Mutating a minibinder against a Schaalia YbjN domain protein

The target is a YbjN domain-containing protein from Schaalia.

Target sequence: MAWFSRNAETTASDPILPLTQERIVDIFNDEEWHYIIDDDGDLGGRWGDVIIYFIILGQQKEMLQIVGRMSTPIDEANHDDAMIFIEDWHRDHFWPKAYTVFDDQGMMRVCAEVNIDHEPGVTKAQLRQHVRCAVGTQMQFFEALRERFGMPPMDEE

Starting binder sequence: SMPTKEEMFAAFSAIADAYPDDPEKAKAEAYQVLDEGYAKADDDEAREMYLEMREFLAELLEKGAKYGLTFSQVVEIAFYGNGDAFLNAQ

The two are predicted to dock like this:
């Protein structure tokens, strides 16, 4: 039993299969994570102040986009500092990709995303690893962002 | 009583954030986390796990430094990347 990700030996019971939303829901259930399916049919979950959606894209439904948005906006006056923080993050980290957006109400929000091409298919173990990576690294990104801008830590476990 | 993967990732990430310009200090602090875990472990299986993880992290940090990766990137490989493939790459 290890915290560090290691190659697991593939067994005959973990085949390579197409990416589907049902398989991601199975991962949520295995992790005992609560989830929602919104009115558009998109799967999501909540981690503290962050809502993360798991969206299947591409002409062959091969792309998994895992996109989180922190519900608390960042003061617009901090826009340039947020961009510098995000650039520094990208220089020092593999995950996630992050960016600022202005929502329909004109509030500045920060989003993070991880995008994975599953065109050849994916085993259950690999899919679980991708999902956990996106959630885990997004949580560390948003905690670091909150600390940088004087926000209280999220409720982390 | 073992920390979860998420708790360990957060701990190592906090180390990275505390020493962004001092990777040798970050490395020492990360080793201290694993060495303290070893000292407090309840059984031989847990102790072996801490030793194996310490050796794995040391290999990842050495190779990461060779290729100019940051401490944060090595931690990310260790927890969520493919560390064995990284170590075996030419």
């Amino acid at each position: 039993m290890a915290w560090f990700s290691r190659n697991a030996e593939t067994t005959a019971s973990d085949p390579i299969l197409p990416l589907t939303q049902e398989r991601i829901v199975d991962i949520f259930n295995d992790e005992e994570w609560h989830y929602i399916i919104d009115d558009d049919g998109d799967l999501g979950g909540r981690w503290g102040d962050v809502i993360i959606y798991f969206i299947i894209l591409g002409q062959q439904k091969e792309m998994l986009q895992i996109v989180g948005r922190m519900s608390t906006p960042i003061d617009e006056a901090n826009h340039d500092d947020a961009m510098i923080f995000i650039e520094d993050w990208h220089r020092d980290h593999f995950w996630p990709k992050a960016y600022t957006v202005f929502d329909d109400q004109g509030m500045m929000r920060v989003c993070a995303e991880v995008n994975i091409d599953h065109e050849p298919g994916v085993t259950k173990a690999q899919l679980r690893q991708h999902v956990r990576c996106a959630v885990g690294t997004q949580m560390q990104f948003f905690e670091a962002l909150r600390e940088r801008f004087g926000m209280p830590p999220m409720d982390e476990e | 009583s073992m920390p979860t993967k998420e708790e360990m990732f957060a701990a190592f990430s906090a180390i990275a954030d505390a020493y962004p310009d001092d990777p040798e200090k970050a490395k020492a602090e990360a080793y201290q986390v694993l060495d303290e875990g070893y000292a407090k472990a309840d059984d031989d299986e847990a102790r072996e796990m801490y030793l194996e993880m310490r050796e794995f992290l040391a290999e990842l940090l050495e190779k990461g430094a060779k290729y100019g990766l940051t401490f944060s990137q090595v931690v990310e490989i260790a927890f969520y990347g493919n560390g064995d493939a990284f170590l075996n790459a030419q």

All structures and binding outcomes here are a model's predictions, not measurements.

The first trial makes M49H and M53Q in the binder's third helix. M49 rests against target M1 and W3, and M53 against target A2, W3 and F4. Computed binding is essentially unchanged. Both new side chains hydrogen bond to the backbone of the target's N-terminal segment and still touch W3, perhaps trading hydrophobic contact for polar contact of similar worth. The starting sequence remains the working design.

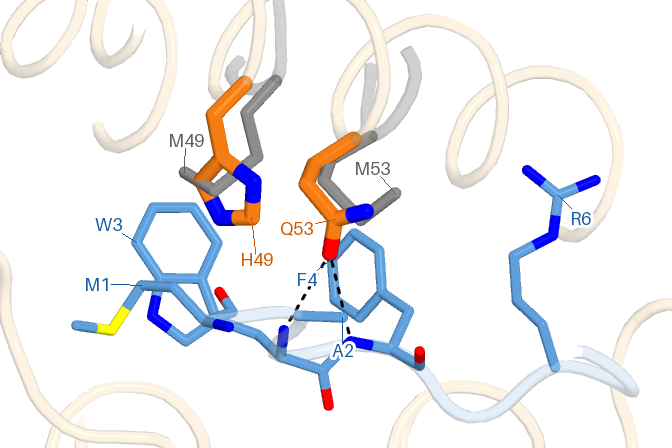
M49H and M53Q near target M1 to F4, with old side chains gray, new ones orange and target residues blue. Each close-up shows one of several predicted models, with close polar atoms joined by dashes; the text counts only contacts that most of the models share.

The second trial changes two binder loop residues, with T70S and N82D. T70 hydrogen bonds to the backbone of target D92, and N82 to target N7. The variant scores far below the working design, and the model cannot place it reliably. Serine lacks threonine's methyl group and aspartate cannot donate asparagine's hydrogen bond, so either could be responsible.

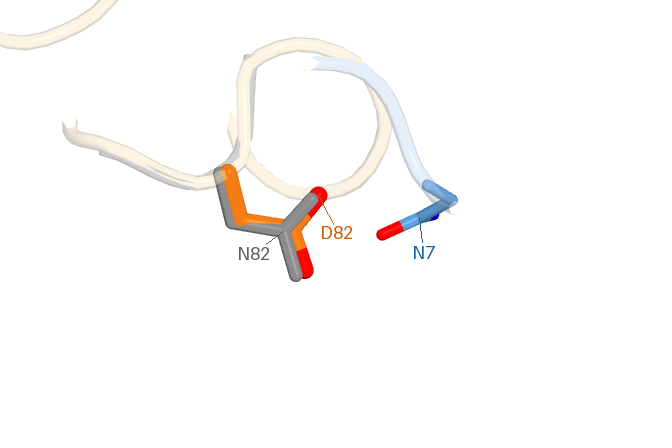
N82D beside target N7, with the variant laid onto the earlier pose.

Next come M49F and Q73K. Binder M49 touches target M1 and W3, while Q73, in the fourth helix, lies against target D92, H93 and F94. The pair is expected to hurt badly, and no dependable complex emerges. Lysine may fit glutamine's site poorly despite the nearby aspartate, though the stiff ring at 49 could also interfere.

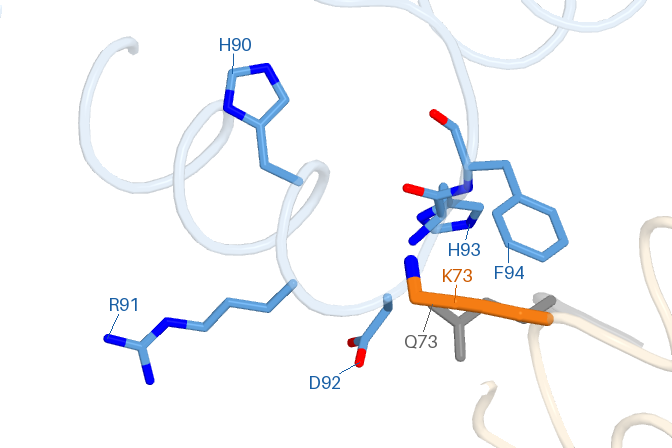
Q73K beside target D92, H93 and F94.

The fourth trial pairs K5R with Y80R. Binder K5 touches target W3 and sits near the similarly charged R132. Y80 lies against target R132, C133 and T137, with its backbone bonded to Q129. Computed binding goes down sharply, leaving the pose uncertain. Arginine at 80 would remove an aromatic ring and bring another positive charge toward R132, a plausible cause.

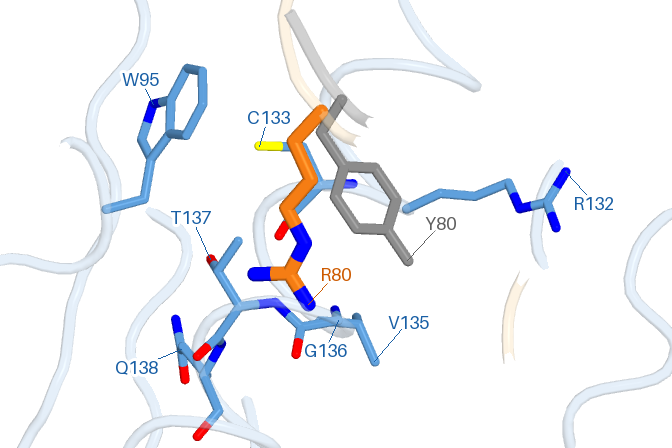
Y80R near target R132, C133 and T137, overlaid on the earlier pose.

The fifth trial makes E6F and D17N in the binder's first helix. E6 forms a salt bridge with target R132, and D17 only grazes target A144. This variant scores above the working design. F6 settles against target W33, V135 and G136, and N17 hydrogen bonds to target E147. Covering a hydrophobic patch may be worth more than the salt bridge, and an amide should suit E147 better than an acid does. Both mutations enter the working design, though their separate shares are unknown.

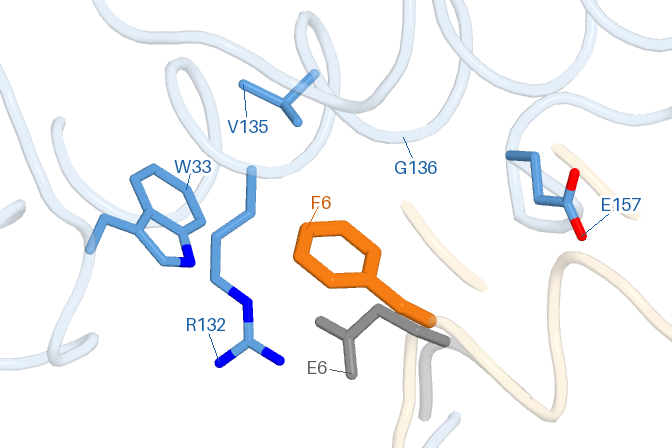
E6F among target W33, R132, V135 and G136.

Q73R and D84E follow. Binder Q73 lines the target's D92 to F94 loop. D84, in the fifth helix, forms a salt bridge with target R6 and hydrogen bonds to the backbone of N7. By the model, the variant is much less likely to bind, and it has no trustworthy pose. As with lysine, a long positive side chain may not suit position 73, although D84E could contribute.

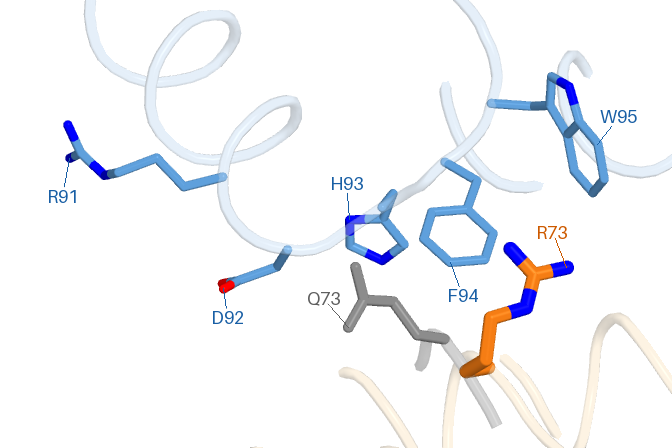
Q73R beside target D92, H93 and F94.

The seventh trial alters two binder phenylalanines, with F9Y and F79L. F9 covers target G136, T137 and Q140, and F79 contacts target W3 and F4. Computed binding goes down. Y9 keeps the same neighbors, but L79 lets go of W3 and F4, and nearby hydrogen bonds to target S5 and N7 disappear. New bonds to target Q129 evidently do not compensate. The ring at 79 may help hold the target's N-terminal segment in place.

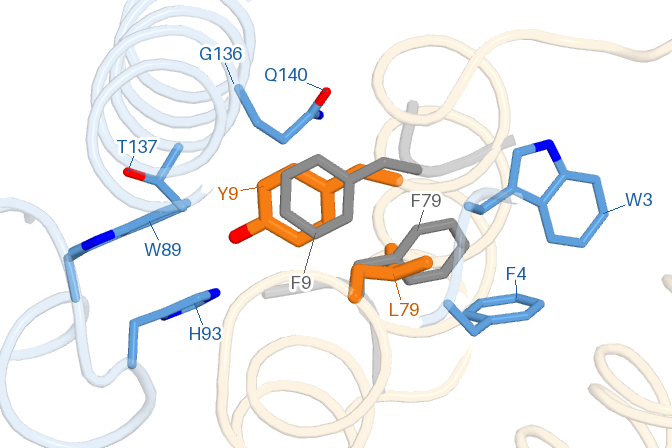
F9Y and F79L with target W3, F4, G136, T137 and Q140.

The eighth trial combines M49H with Y67L, both in the binder's third helix. M49 touches target M1 and W3, whereas Y67 has no persistent contact with the target. The combination is expected to help. H49 merely brushes M1 and L67 stays out of the interface, so the contacts do not explain the gain. M49H brought no net change alongside M53Q, but has not been tested alone. The working design takes both mutations.

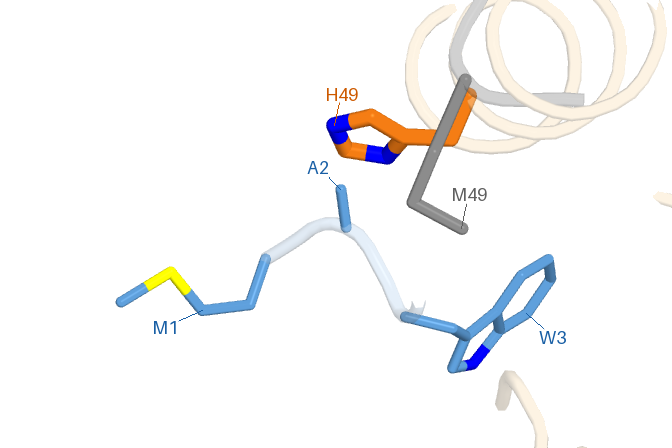
M49H near target M1, A2 and W3.

In the ninth trial, the mutations are M53S and Y80K. Binder M53 rests on target W3 and F4, and Y80 nestles among target W95, R132, C133 and T137. The result scores far below the working design, with no settled placement. Serine is probably too short to reach the rings that methionine and glutamine both touch, and lysine, like arginine, would put positive charge near R132.

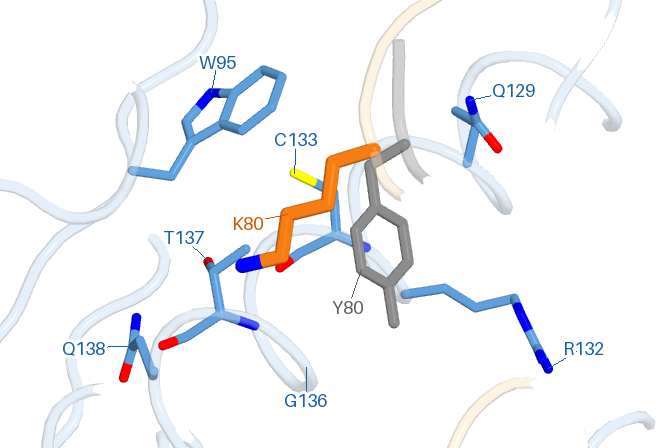
Y80K near target W95, R132, C133 and T137, superimposed on the earlier pose.

The tenth trial introduces H49I and F79V. Binder H49 has only a glancing contact with target M1, while F79 presses against target W3 and F4. Computed binding falls steeply, and the model finds no convincing complex. Valine is smaller than the leucine that already lost these contacts, making position 79 the likelier cause.

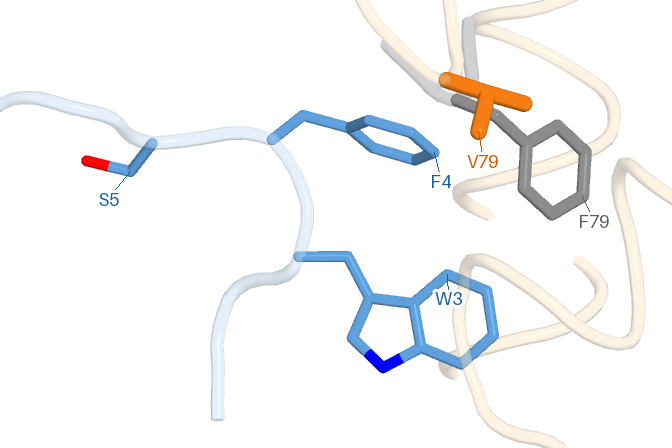
F79V beside target W3, F4 and S5.

F6I and D84E are tried next. Binder F6 spans target W33, R132, V135 and G136, and D84 engages target R6 and N7. These changes are expected to hurt considerably. E84 preserves the salt bridge to R6 and still touches N7, but I6 makes no lasting contact. That points toward position 6, where hydrophobicity seems insufficient without the reach and flat face of a ring.

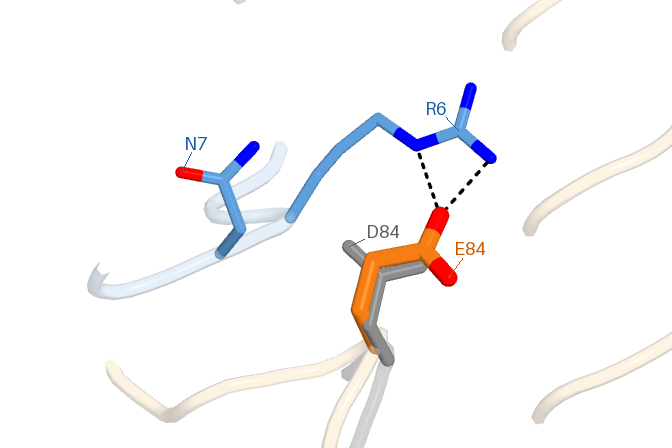
D84E beside target R6 and N7.

The twelfth trial makes Q73Y and G83R. Binder Q73 sits against target D92, H93 and F94, and G83 just skims target S5. The model rates this variant far less likely to bind and cannot position it with confidence. Every replacement for Q73 so far is larger and belongs to a poorly scoring pair, which suggests limited room. Arginine in place of glycine could also crowd the interface.

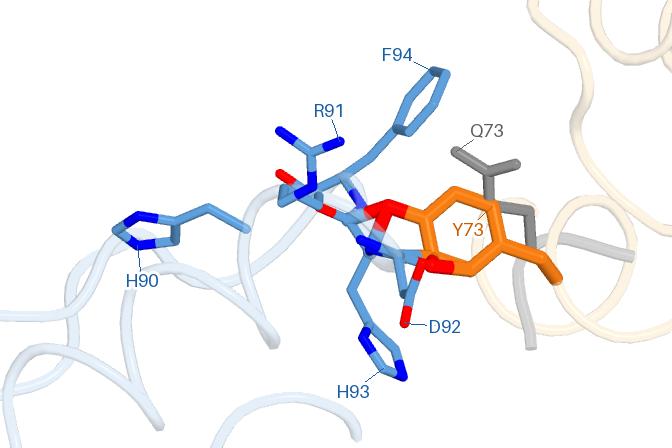
Q73Y beside target D92, H93 and F94.

The thirteenth trial places two aspartates on the binder, through N17D and F79D. N17 hydrogen bonds to target E147, and F79 lies on target W3 and F4. Computed binding drops a long way, and the pose is unresolved. The starting design forms a complex with D17, so the greater cost probably comes from putting a small, charged side chain against the target's aromatic rings.

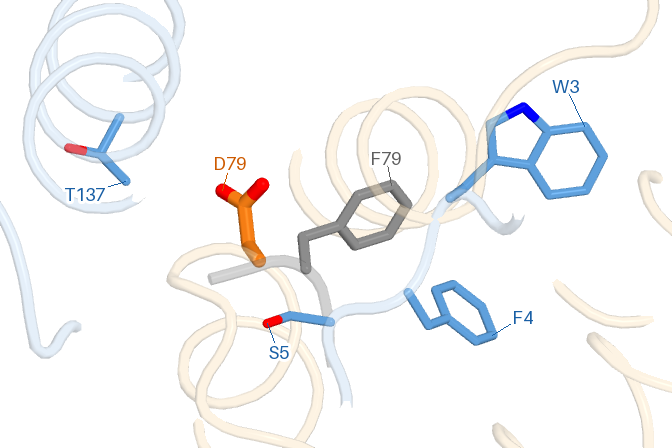
F79D near target W3 and F4, with the variant mapped onto the earlier pose.

Y50M and A78W come next. Binder Y50 touches target W3, while A78 tucks against target F4 and pairs its backbone with S5. The variant scores well below the working design. M50 still touches W3, but W78 contacts W3 instead of F4 and loses the bond to S5. Binder F12 also loses F4, suggesting that tryptophan's bulk pushes the target's N-terminal segment out of position.

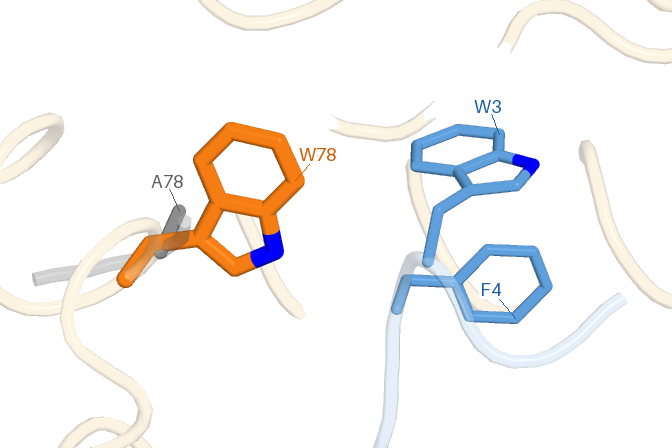
A78W beside target W3 and F4.

The fifteenth trial tests E52W and S72H. In the working design, E52 forms a salt bridge with target R6, and S72 hydrogen bonds to target H93. The pair is expected to hurt. W52 lies against target F4 and R6, and H72 still touches H93, but both polar interactions are gone. The added ring contacts apparently do not make up for them.

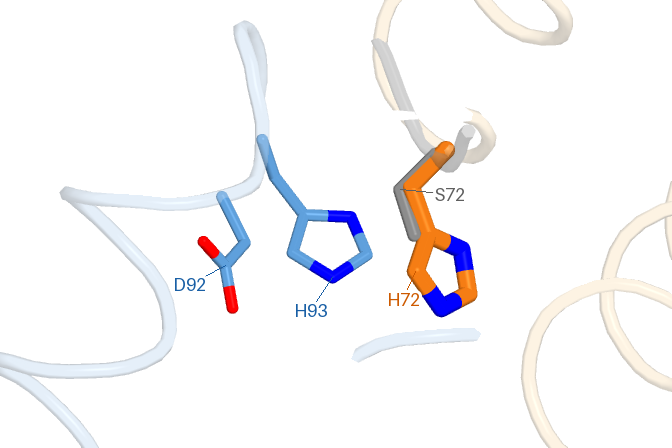
S72H beside target D92 and H93.

The sixteenth trial brings in K5Y and D84H. Binder K5 contacts target W3 near R132, and D84 pairs with target R6. By the model, binding becomes much less likely, with no reliable pose. Tyrosine removes a possible repulsion from R132 but adds bulk, while histidine gives up the negative charge facing R6. Either change may outweigh that relief.

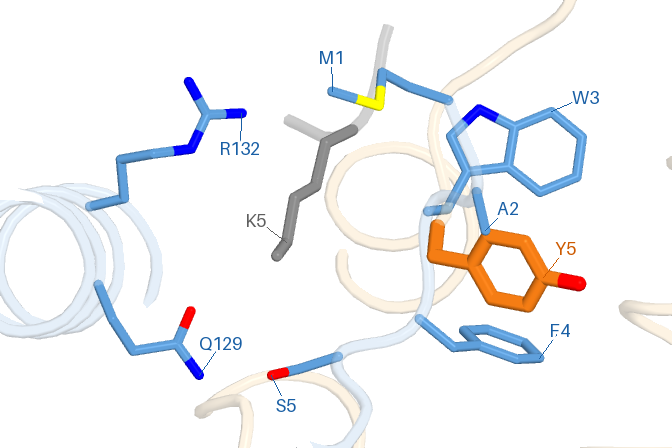
K5Y near target W3 and R132, laid over the earlier pose.

The seventeenth trial makes G81T and D84V. The backbone of binder G81 hydrogen bonds to target S5 and Q129, and D84 holds target R6 and N7. Computed binding goes down heavily, and no clear arrangement is predicted. Threonine may not tolerate the backbone shape or tight space available to glycine, and valine cannot form a salt bridge.

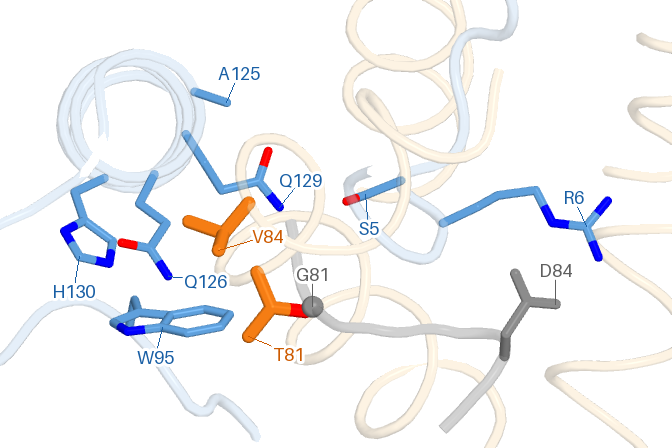
G81T and D84V near target S5, R6 and Q129, placed onto the earlier pose.

The eighteenth trial pairs A78S with N82E. Binder A78 contacts target F4 and S5, and N82 hydrogen bonds to target N7. This variant scores far below the working design. The binder shifts: S78 only grazes target Q129, E82 has no stable partner, and binder M2, P3 and K5 lose contacts with target W3. A polar group beside F4, or an acid replacing the amide at 82, may loosen the target's N-terminal segment.

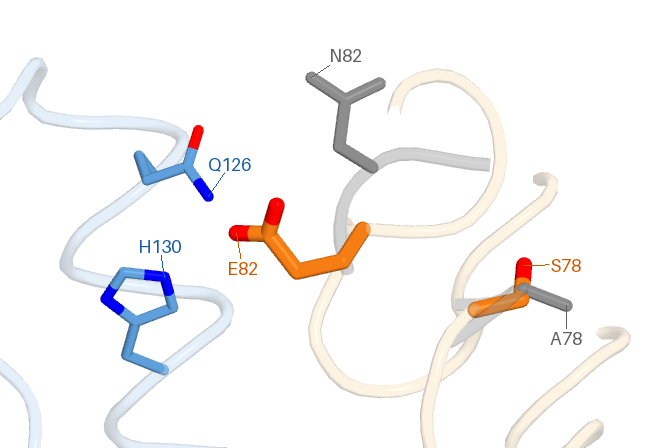
A78S and N82E with target Q126 and H130, the old binder laid onto the new pose.

The best design is the one from the eighth trial, carrying E6F, D17N, M49H and Y67L. It scores far above the starting design and has a confidently predicted interface.

Final binder sequence: SMPTKFEMFAAFSAIANAYPDDPEKAKAEAYQVLDEGYAKADDDEAREHYLEMREFLAELLEKGAKLGLTFSQVVEIAFYGNGDAFLNAQ

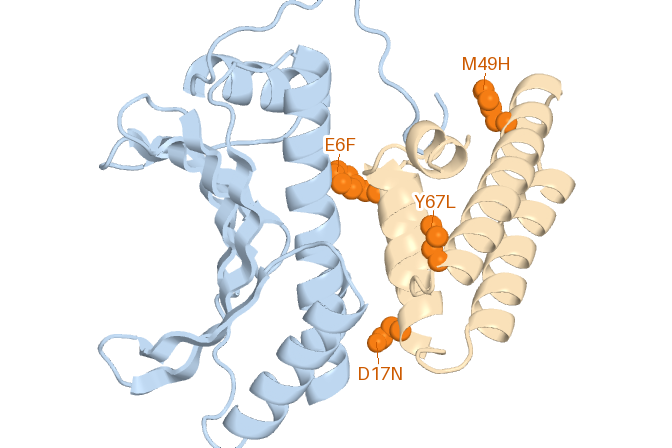
The final complex, with the target pale blue, the binder pale orange and side chains that differ from the start as orange spheres.

Because mutations came in pairs, preferences at single positions are inferences. The predictions favor a binder that cradles target W3 and F4 with hydrophobic side chains, including M8, F12, Y50, M53, F56 and L57, with an aromatic ring at 79 and a small nonpolar residue at 78. Along the following target residues, S5 to N7, they favor binder G81 and N82 for hydrogen bonding, and acids at 52 and 84 facing R6.

On the target's helical surface, the predictions favor binder F6 against W33 and V135, F9 over G136 to Q140, Y80 beside R132 and C133, and a neutral amide at 17 facing E147. The target's D92 to W95 loop appears to suit binder T70, S72, Q73 and E76. The changes to avoid, by the model, are positive charge at binder position 80, larger side chains at 73, 78 or 81, an acid at 82, and loss of the rings at 6 and 79.